Engineer: The target is a DMP19 family protein from Apibacter, possibly a single domain of it.

Target sequence: MESIIDRYYNLSVQGSKEDWFSGEISIKWYEYIFELSLKLRITYLVTILHNQVFNGGFDQYFINGYGQFSLLTIRALLDIEAYEKAFIVQKAYDSVNEDKLDDQFFRNKLLKKQIKGLFDDDKLIDELDLLSDEYYETENKVKILDLLTKYLKK

Starting minibinder: LSELEREFYRVNHAYFNSLPKEEPADVVRQADETDAALEALAEESGSPELAELFRHFQRAKRKRLKRAFA

Backbone model:
Amino acid sequence: MESIIDRYYNLSVQGSKEDWFSGEISIKWYEYIFELSLKLRITYLVTILHNQVFNGGFDQYFINGYGQFSLLTIRALLDIEAYEKAFIVQKAYDSVNEDKLDDQFFRNKLLKKQIKGLFDDDKLIDELDLLSDEYYETENKVKILDLLTKYLKK
Amino acid sequence: LSELEREFYRVNHAYFNSLPKEEPADVVRQADETDAALEALAEESGSPELAELFRHFQRAKRKRLKRAFA
């Protein structure tokens, strides 16, 4: 039997296209997620954040292109009352977007792998590692998937 | 992009778009299986870009797994 998160997640990705991911990541991926209904969008963003950070930390989250969703994800975390995690993602975003670019320009640079510090700046990499540890510690207090489940059942 | 390079990205994103695993053993198993597939695709493609990208994933994955389950 499919969990409520599984059901919403599967619906959230139902319209995605493989071509968006099979090379340079397409802006259509961001546009598709942005246009989802609120519950579908929140489910996707929260699930992907959790999967990326738990698998390989914020380094992985940004390098794989999922960091393009950082600001949307912060809003989604606030909506499910995951406040401490939202603060951590904000710190990670600010560290990677050191130049304080408007988000649309930040996303473009990220997807083109032009944020070189992600590959060669040890200070940035160490900061993202520390933020990943902070994220893991918040799960000991309140699990993000429990917060998401509670939100979806309202 | 070559067909092998496109397959590398498809495998990578299929893995990271999958539903999160809750059990540590499942997380490690899935990561190991994906790494083997990505390594093979990067090697077969002959792409230095994919080889470099795969190495960055290995570094991030190792640190993440150690921390997530410490």

Analyst: All the structures and binding effects that follow are computed predictions, not laboratory measurements.

Engineer: The first step is Asn17Val, in the binder's first helix. How does it fare?

Analyst: It is predicted to bind more weakly than the starting design, which stays the reference. Valine replaces a polar amide with a branched hydrocarbon, but neither design is placed reliably on the target, so contacts cannot explain the difference.

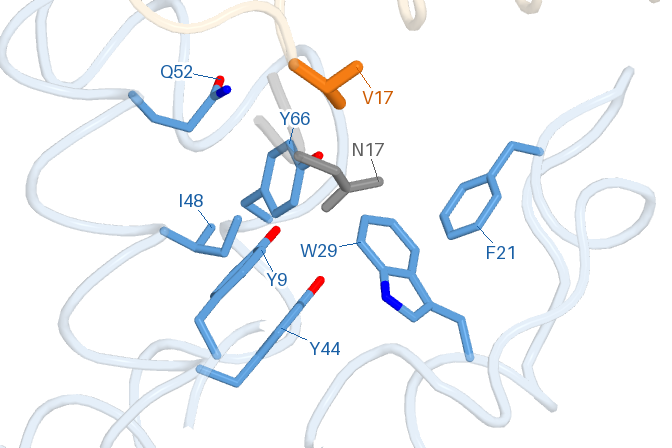
Asn17Val near target Ile48, Gln52 and Tyr66, with the old side chain gray, the new one orange and target residues blue. Each close-up shows one of several predicted models, with close polar atoms joined by dashes; only those that persist from model to model count as bonds in the text.

Engineer: What about His13Leu, one turn earlier?

Analyst: That comes out behind in the prediction. Leucine lacks histidine's ring and its ability to hydrogen bond, though with the docking still uncertain I cannot name a lost partner.

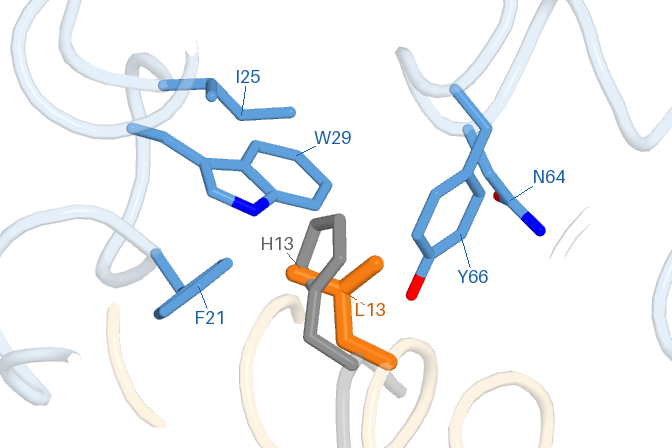
His13Leu with target Phe21, Asn64 and Tyr66.

Engineer: And Arg67Tyr, in the binder's third helix?

Analyst: It is less likely to bind, by the model. A flexible, positive side chain becomes a neutral aromatic one, and the binder's position remains unresolved.

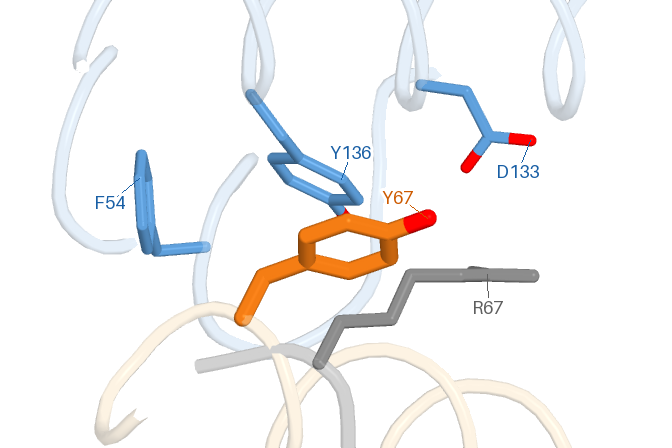
Arg67Tyr with target Phe54, Asp133 and Tyr136, the old binder overlaid on the new pose.

Engineer: Back in the first helix, what does Phe16Leu do?

Analyst: It is predicted to bind worse. The position stays hydrophobic but loses its flat ring. No dependable interface emerges to show why that matters.

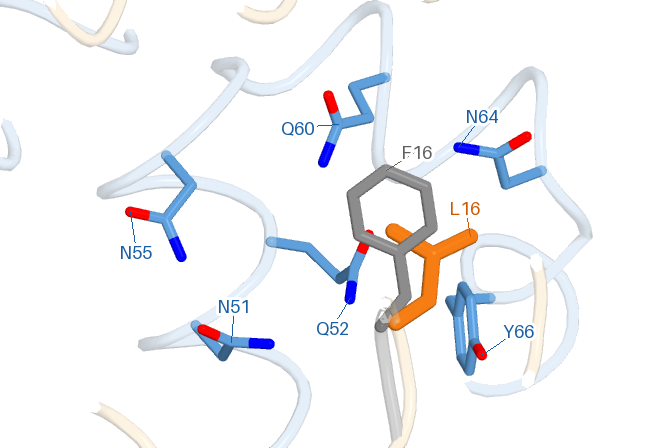
Phe16Leu with target Gln52, Asn55 and Gln60.

Engineer: How about His13Lys + Phe16Tyr, both in that helix?

Analyst: The pair is inferior by the score. One substitution adds a positive charge and the other a hydroxyl. The docking is again uncertain, and neither can be blamed individually.

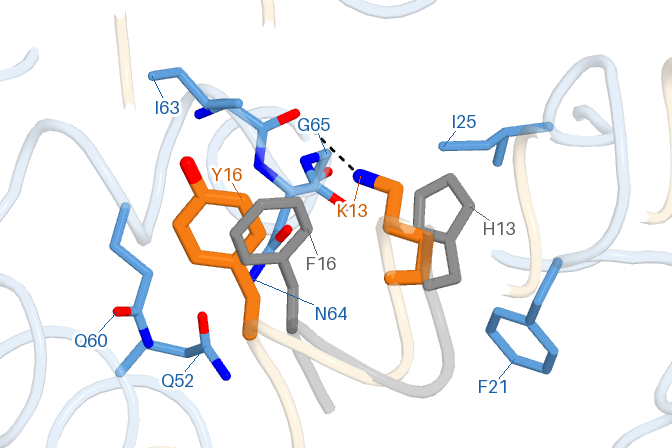
His13Lys + Phe16Tyr with target Phe21, Gln60 and Asn64, the old binder overlaid on the new pose.

Engineer: What happens with Asn17Tyr?

Analyst: Binding is predicted to be weaker. Like valine, the large phenol ring does less well than asparagine here, with no trustworthy contacts to say why.

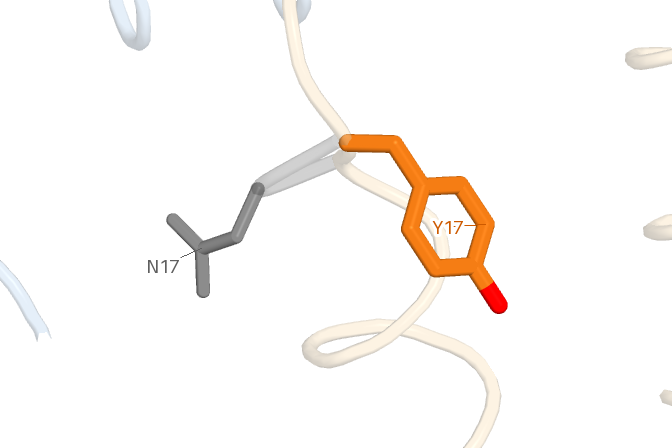
Asn17Tyr, with the old binder overlaid on the new pose and no target residue near enough to draw.

Engineer: Next is Phe16Tyr + Arg59Tyr, in the first and third helices.

Analyst: This comes out behind in the prediction, still without a settled binding mode. Both pairs containing Tyr16 trail the reference, but that substitution never appears alone, so its own effect is unknown.

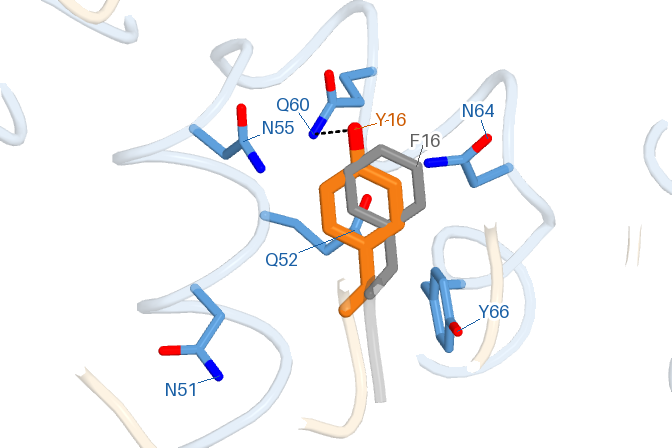
Phe16Tyr with target Gln52, Asn55 and Gln60.

Engineer: And Pro20Gln, in the loop after the first helix?

Analyst: The model makes it less likely to bind. Removing proline may loosen the loop, although the placement is too uncertain to confirm that. The starting design remains the reference.

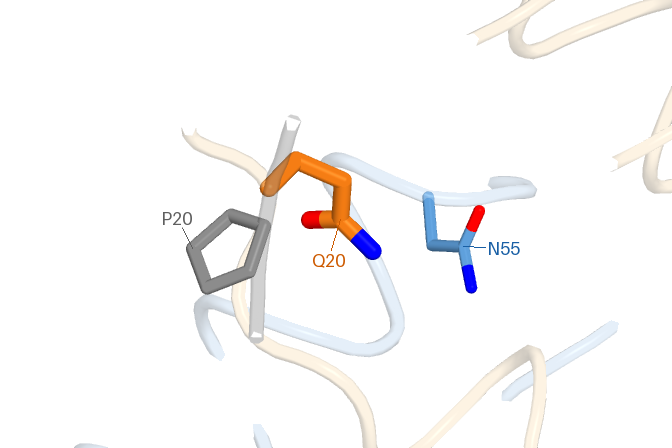
Pro20Gln with target Asn55, the old binder overlaid on the new pose.

Engineer: What does Asn17Asp give?

Analyst: It is predicted to bind more tightly and becomes the reference. The binder now has a well-defined position. Asp17 hydrogen bonds to target Gln52 and Tyr66, rests against that tyrosine, and makes a backbone hydrogen bond to target Asn51. A short side chain that accepts hydrogen bonds seems to suit these polar neighbours, which would fit the results for valine and tyrosine.

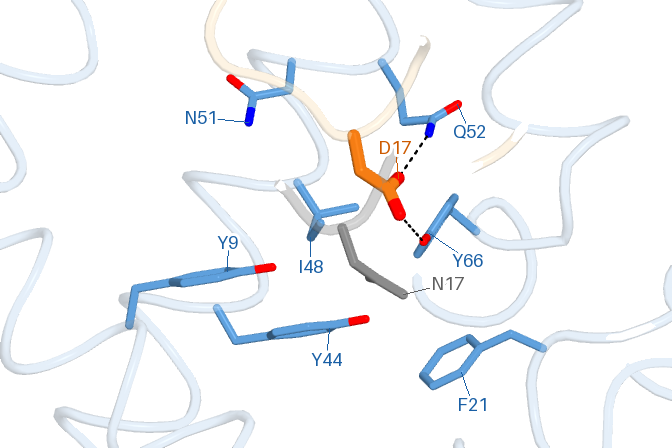
Asn17Asp with target Asn51, Gln52 and Tyr66.

Engineer: On that design, how does Ser18Leu do at the start of the loop?

Analyst: It is predicted to bind far worse. Ser18 makes a backbone hydrogen bond to target Asn55, whereas with leucine the whole complex becomes uncertain again. Leucine has the same backbone atoms, so I infer that its bulk, or the missing hydroxyl, disturbs the loop's fit.

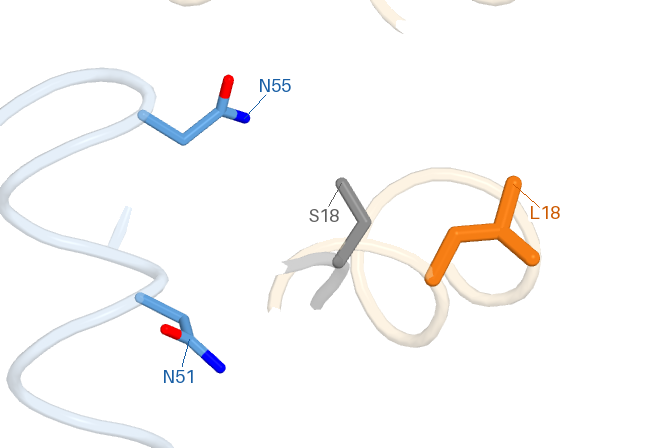
Ser18Leu with target Asn51 and Asn55.

Engineer: And its neighbour, Leu19Pro?

Analyst: That comes out far ahead in the prediction and is carried forward. Both leucine and proline only graze target Asn51, so the changes lie elsewhere. Binder Phe16's hydrogen bond with target Gln52 now joins backbone to backbone, His56 gains a backbone hydrogen bond to target Gln60, and Arg59 forms a salt bridge with target Asp126. Binder Tyr9 and Pro20 lose their packing against target Ser22 and Asn55, respectively. Proline restricts the backbone, so it may hold the loop in a shape that seats both helices better.

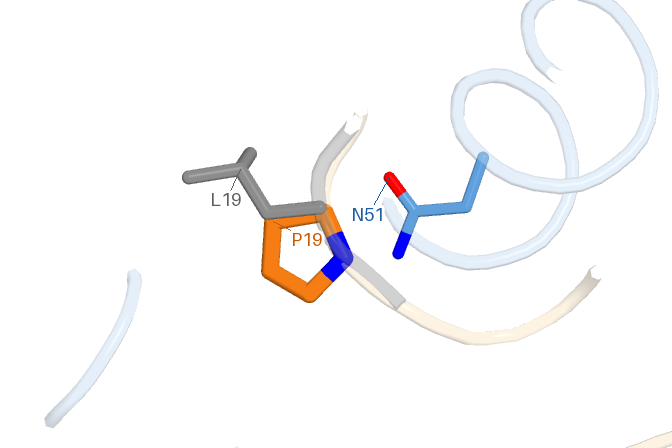
Leu19Pro beside target Asn51.

Engineer: What about Glu52Leu, in the third helix?

Analyst: Predicted binding is about the same, so the reference stands. Glutamate brushes target Phe119 and Asp120, and leucine brushes only Phe119. Elsewhere, binder Arg6 gains a salt bridge with target Asp19 and Tyr9 returns to target Ser22, with no net benefit. Position 52 appears too peripheral for this change to count.

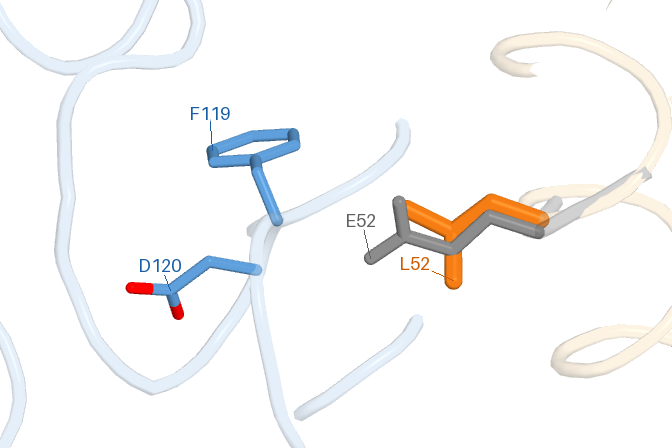
Glu52Leu with target Phe119 and Asp120.

Engineer: How does Asp17Gly compare?

Analyst: It is predicted to bind much more weakly. Glycine keeps the backbone hydrogen bond to target Asn51 but loses the bonds to Gln52 and Tyr66, along with the packing on Tyr66. Binder Phe16 and His56 also lose the bonds they gained with Pro19. New contacts, including binder Arg10 with target Glu18 and His13 with target Tyr66, do not compensate. The side chain at 17 probably anchors this region, and glycine may also destabilize the helix end.

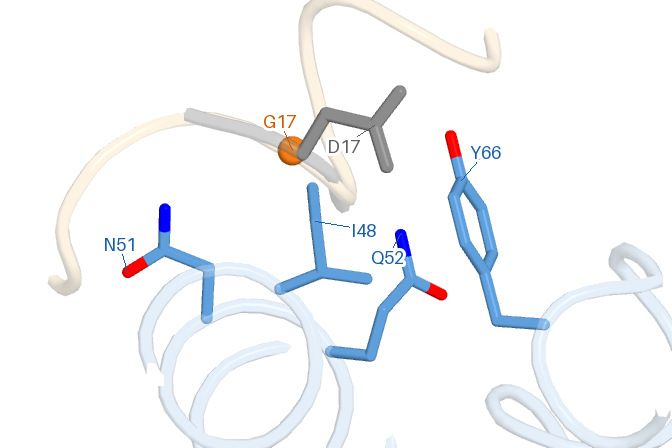
Asp17Gly with target Asn51, Gln52 and Tyr66.

Engineer: And Arg67Phe?

Analyst: It is inferior by the score. Arginine hydrogen bonds to the backbone of target Phe54 and lies against Tyr136. Phenylalanine packs against both but cannot make that bond, and binder Phe16 loses its backbone pairing with target Gln52. Extra packing by the binder's first helix and N-terminus does not make up for it. A flexible hydrogen bond donor seems preferable to a ring at 67, consistent with the earlier tyrosine result.

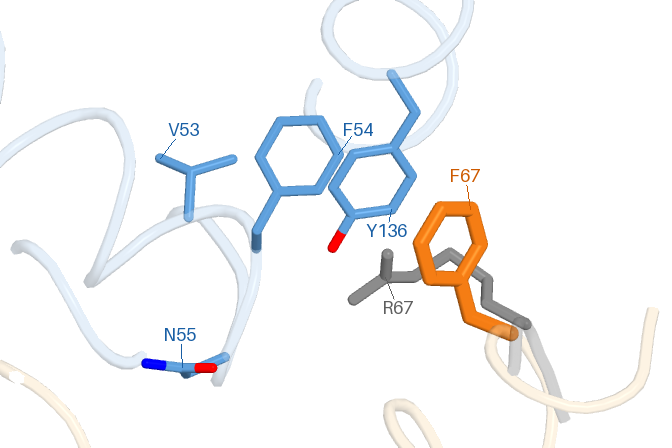
Arg67Phe with target Phe54 and Tyr136.

Engineer: What do Asn12Tyr + Asp17Asn do together in the first helix?

Analyst: The pair is predicted to bind better and becomes the reference. Asn12 hydrogen bonds only to target Asn64, while the longer tyrosine keeps that bond, packs against Asn64 and reaches target Gln60 for another. Asn17 retains aspartate's hydrogen bonds to target Asn51, Gln52 and Tyr66, and packs against Ile48 instead of Tyr66. Among other shifts, binder Arg6 pairs with target Asp19, His13 bonds to the backbone of target Phe21, and Arg59 loses target Asp126.

Engineer: Which substitution deserves the credit?

Analyst: This step cannot separate them. Asparagine trails aspartate in the starting background, so Tyr12 is a tempting explanation, but it never appears alone. The contacts do suggest that position 17 can make its bonds without a negative charge.

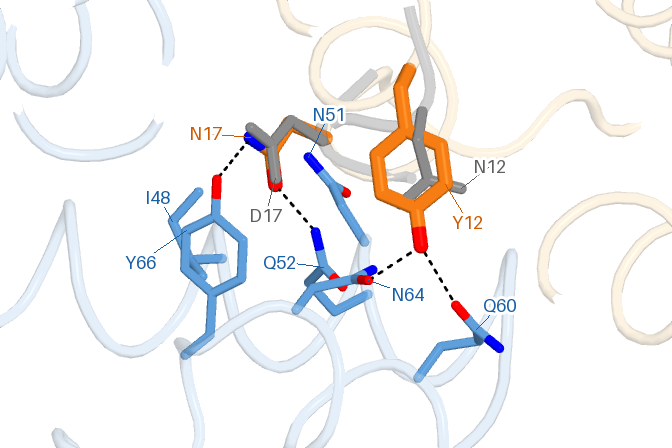
Asn12Tyr + Asp17Asn with target Ile48, Gln52, Gln60, Asn64 and Tyr66.

Engineer: How does Arg67Lys fare?

Analyst: It comes out level in the prediction, and the reference keeps arginine. Lysine preserves the hydrogen bond to target Phe54's backbone and the packing against Tyr136. Arginine's packing on Phe54 and its bond to Tyr136 disappear, as does binder His56's bond to target Gln60, at no evident cost. This supports the idea that a long, positive donor reaching the Phe54 backbone is what matters.

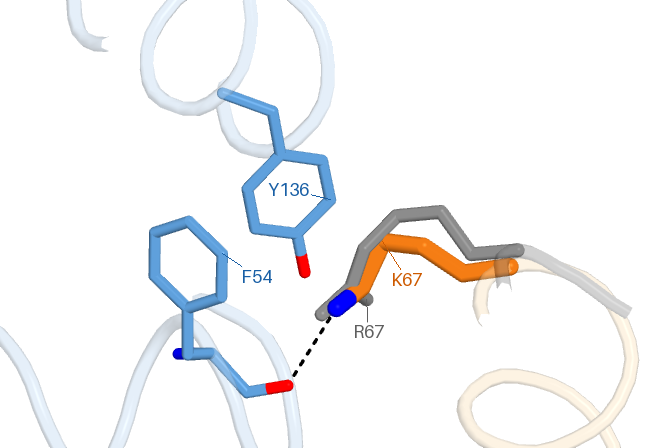
Arg67Lys with target Phe54 and Tyr136.

Engineer: And Tyr9Asn, in the first helix?

Analyst: The model finds it about as likely to bind, so it is not carried forward. Tyrosine lies against target Ser22 and Gly23, while the smaller asparagine makes no lasting contact. Binder His13 loses its bond to target Phe21's backbone, and Arg59 gains a salt bridge with target Asp122. Either the ring contributes little or these changes offset each other.

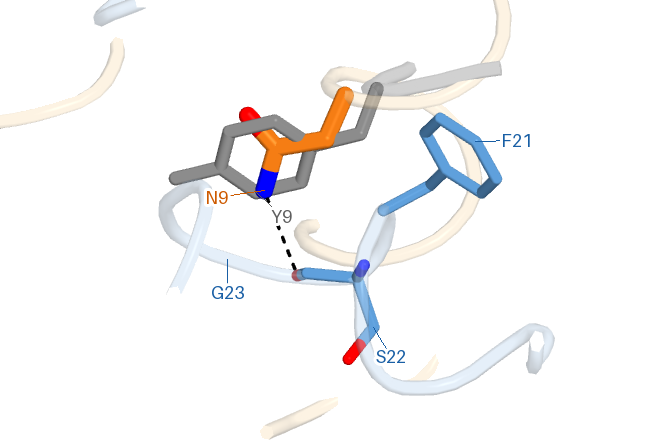
Tyr9Asn with target Phe21, Ser22 and Gly23.

Engineer: Which design is best overall?

Analyst: The one from the Asn12Tyr + Asp17Asn step. Position 17 is back to its original asparagine, so it differs from the start only by Asn12Tyr + Leu19Pro. It is predicted to bind far more tightly than the start, with a well-defined interface.

Final sequence: LSELEREFYRVYHAYFNSPPKEEPADVVRQADETDAALEALAEESGSPELAELFRHFQRAKRKRLKRAFA

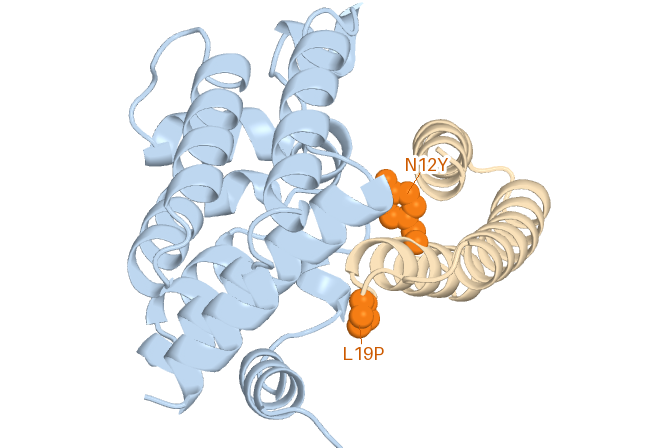
The final complex, with the target pale blue, the binder pale orange and side chains that differ from the start as orange spheres.

Engineer: So what does this target want from a binder?

Analyst: The predictions favor a hydrogen bond network around the end of the binder's first helix. Position 17 suits a short polar side chain, Asp or Asn, facing target Gln52 and Tyr66. Binder Tyr12 reaches target Gln60 and Asn64, His13 meets target Phe21 and Tyr66, and Phe16 lies against target Asn55, Gly56 and Gln60. In the loop, they favor small Ser18 bonded to target Asn55, proline at 19, probably for its rigidity, and Pro20 against target His50, Asn51 and Phe54.

In the third helix, they favor Arg or Lys at 67, bonded to the backbone of target Phe54. Positive side chains also meet the target's acidic ones: binder Arg6 with Asp19, Arg10 with Glu18, Arg59 with Asp59, and Lys63 with Asp59 and Asp129. No step isolates the value of those salt bridges. Binder positions 9 and 52 each tolerate the one substitution tried.

The predictions argue most strongly against glycine at 17 and leucine at 18, and also against phenylalanine at 67. With less structural support, they disfavor valine or tyrosine at 17, leucine at 13 or 16, glutamine at 20 and tyrosine at 67.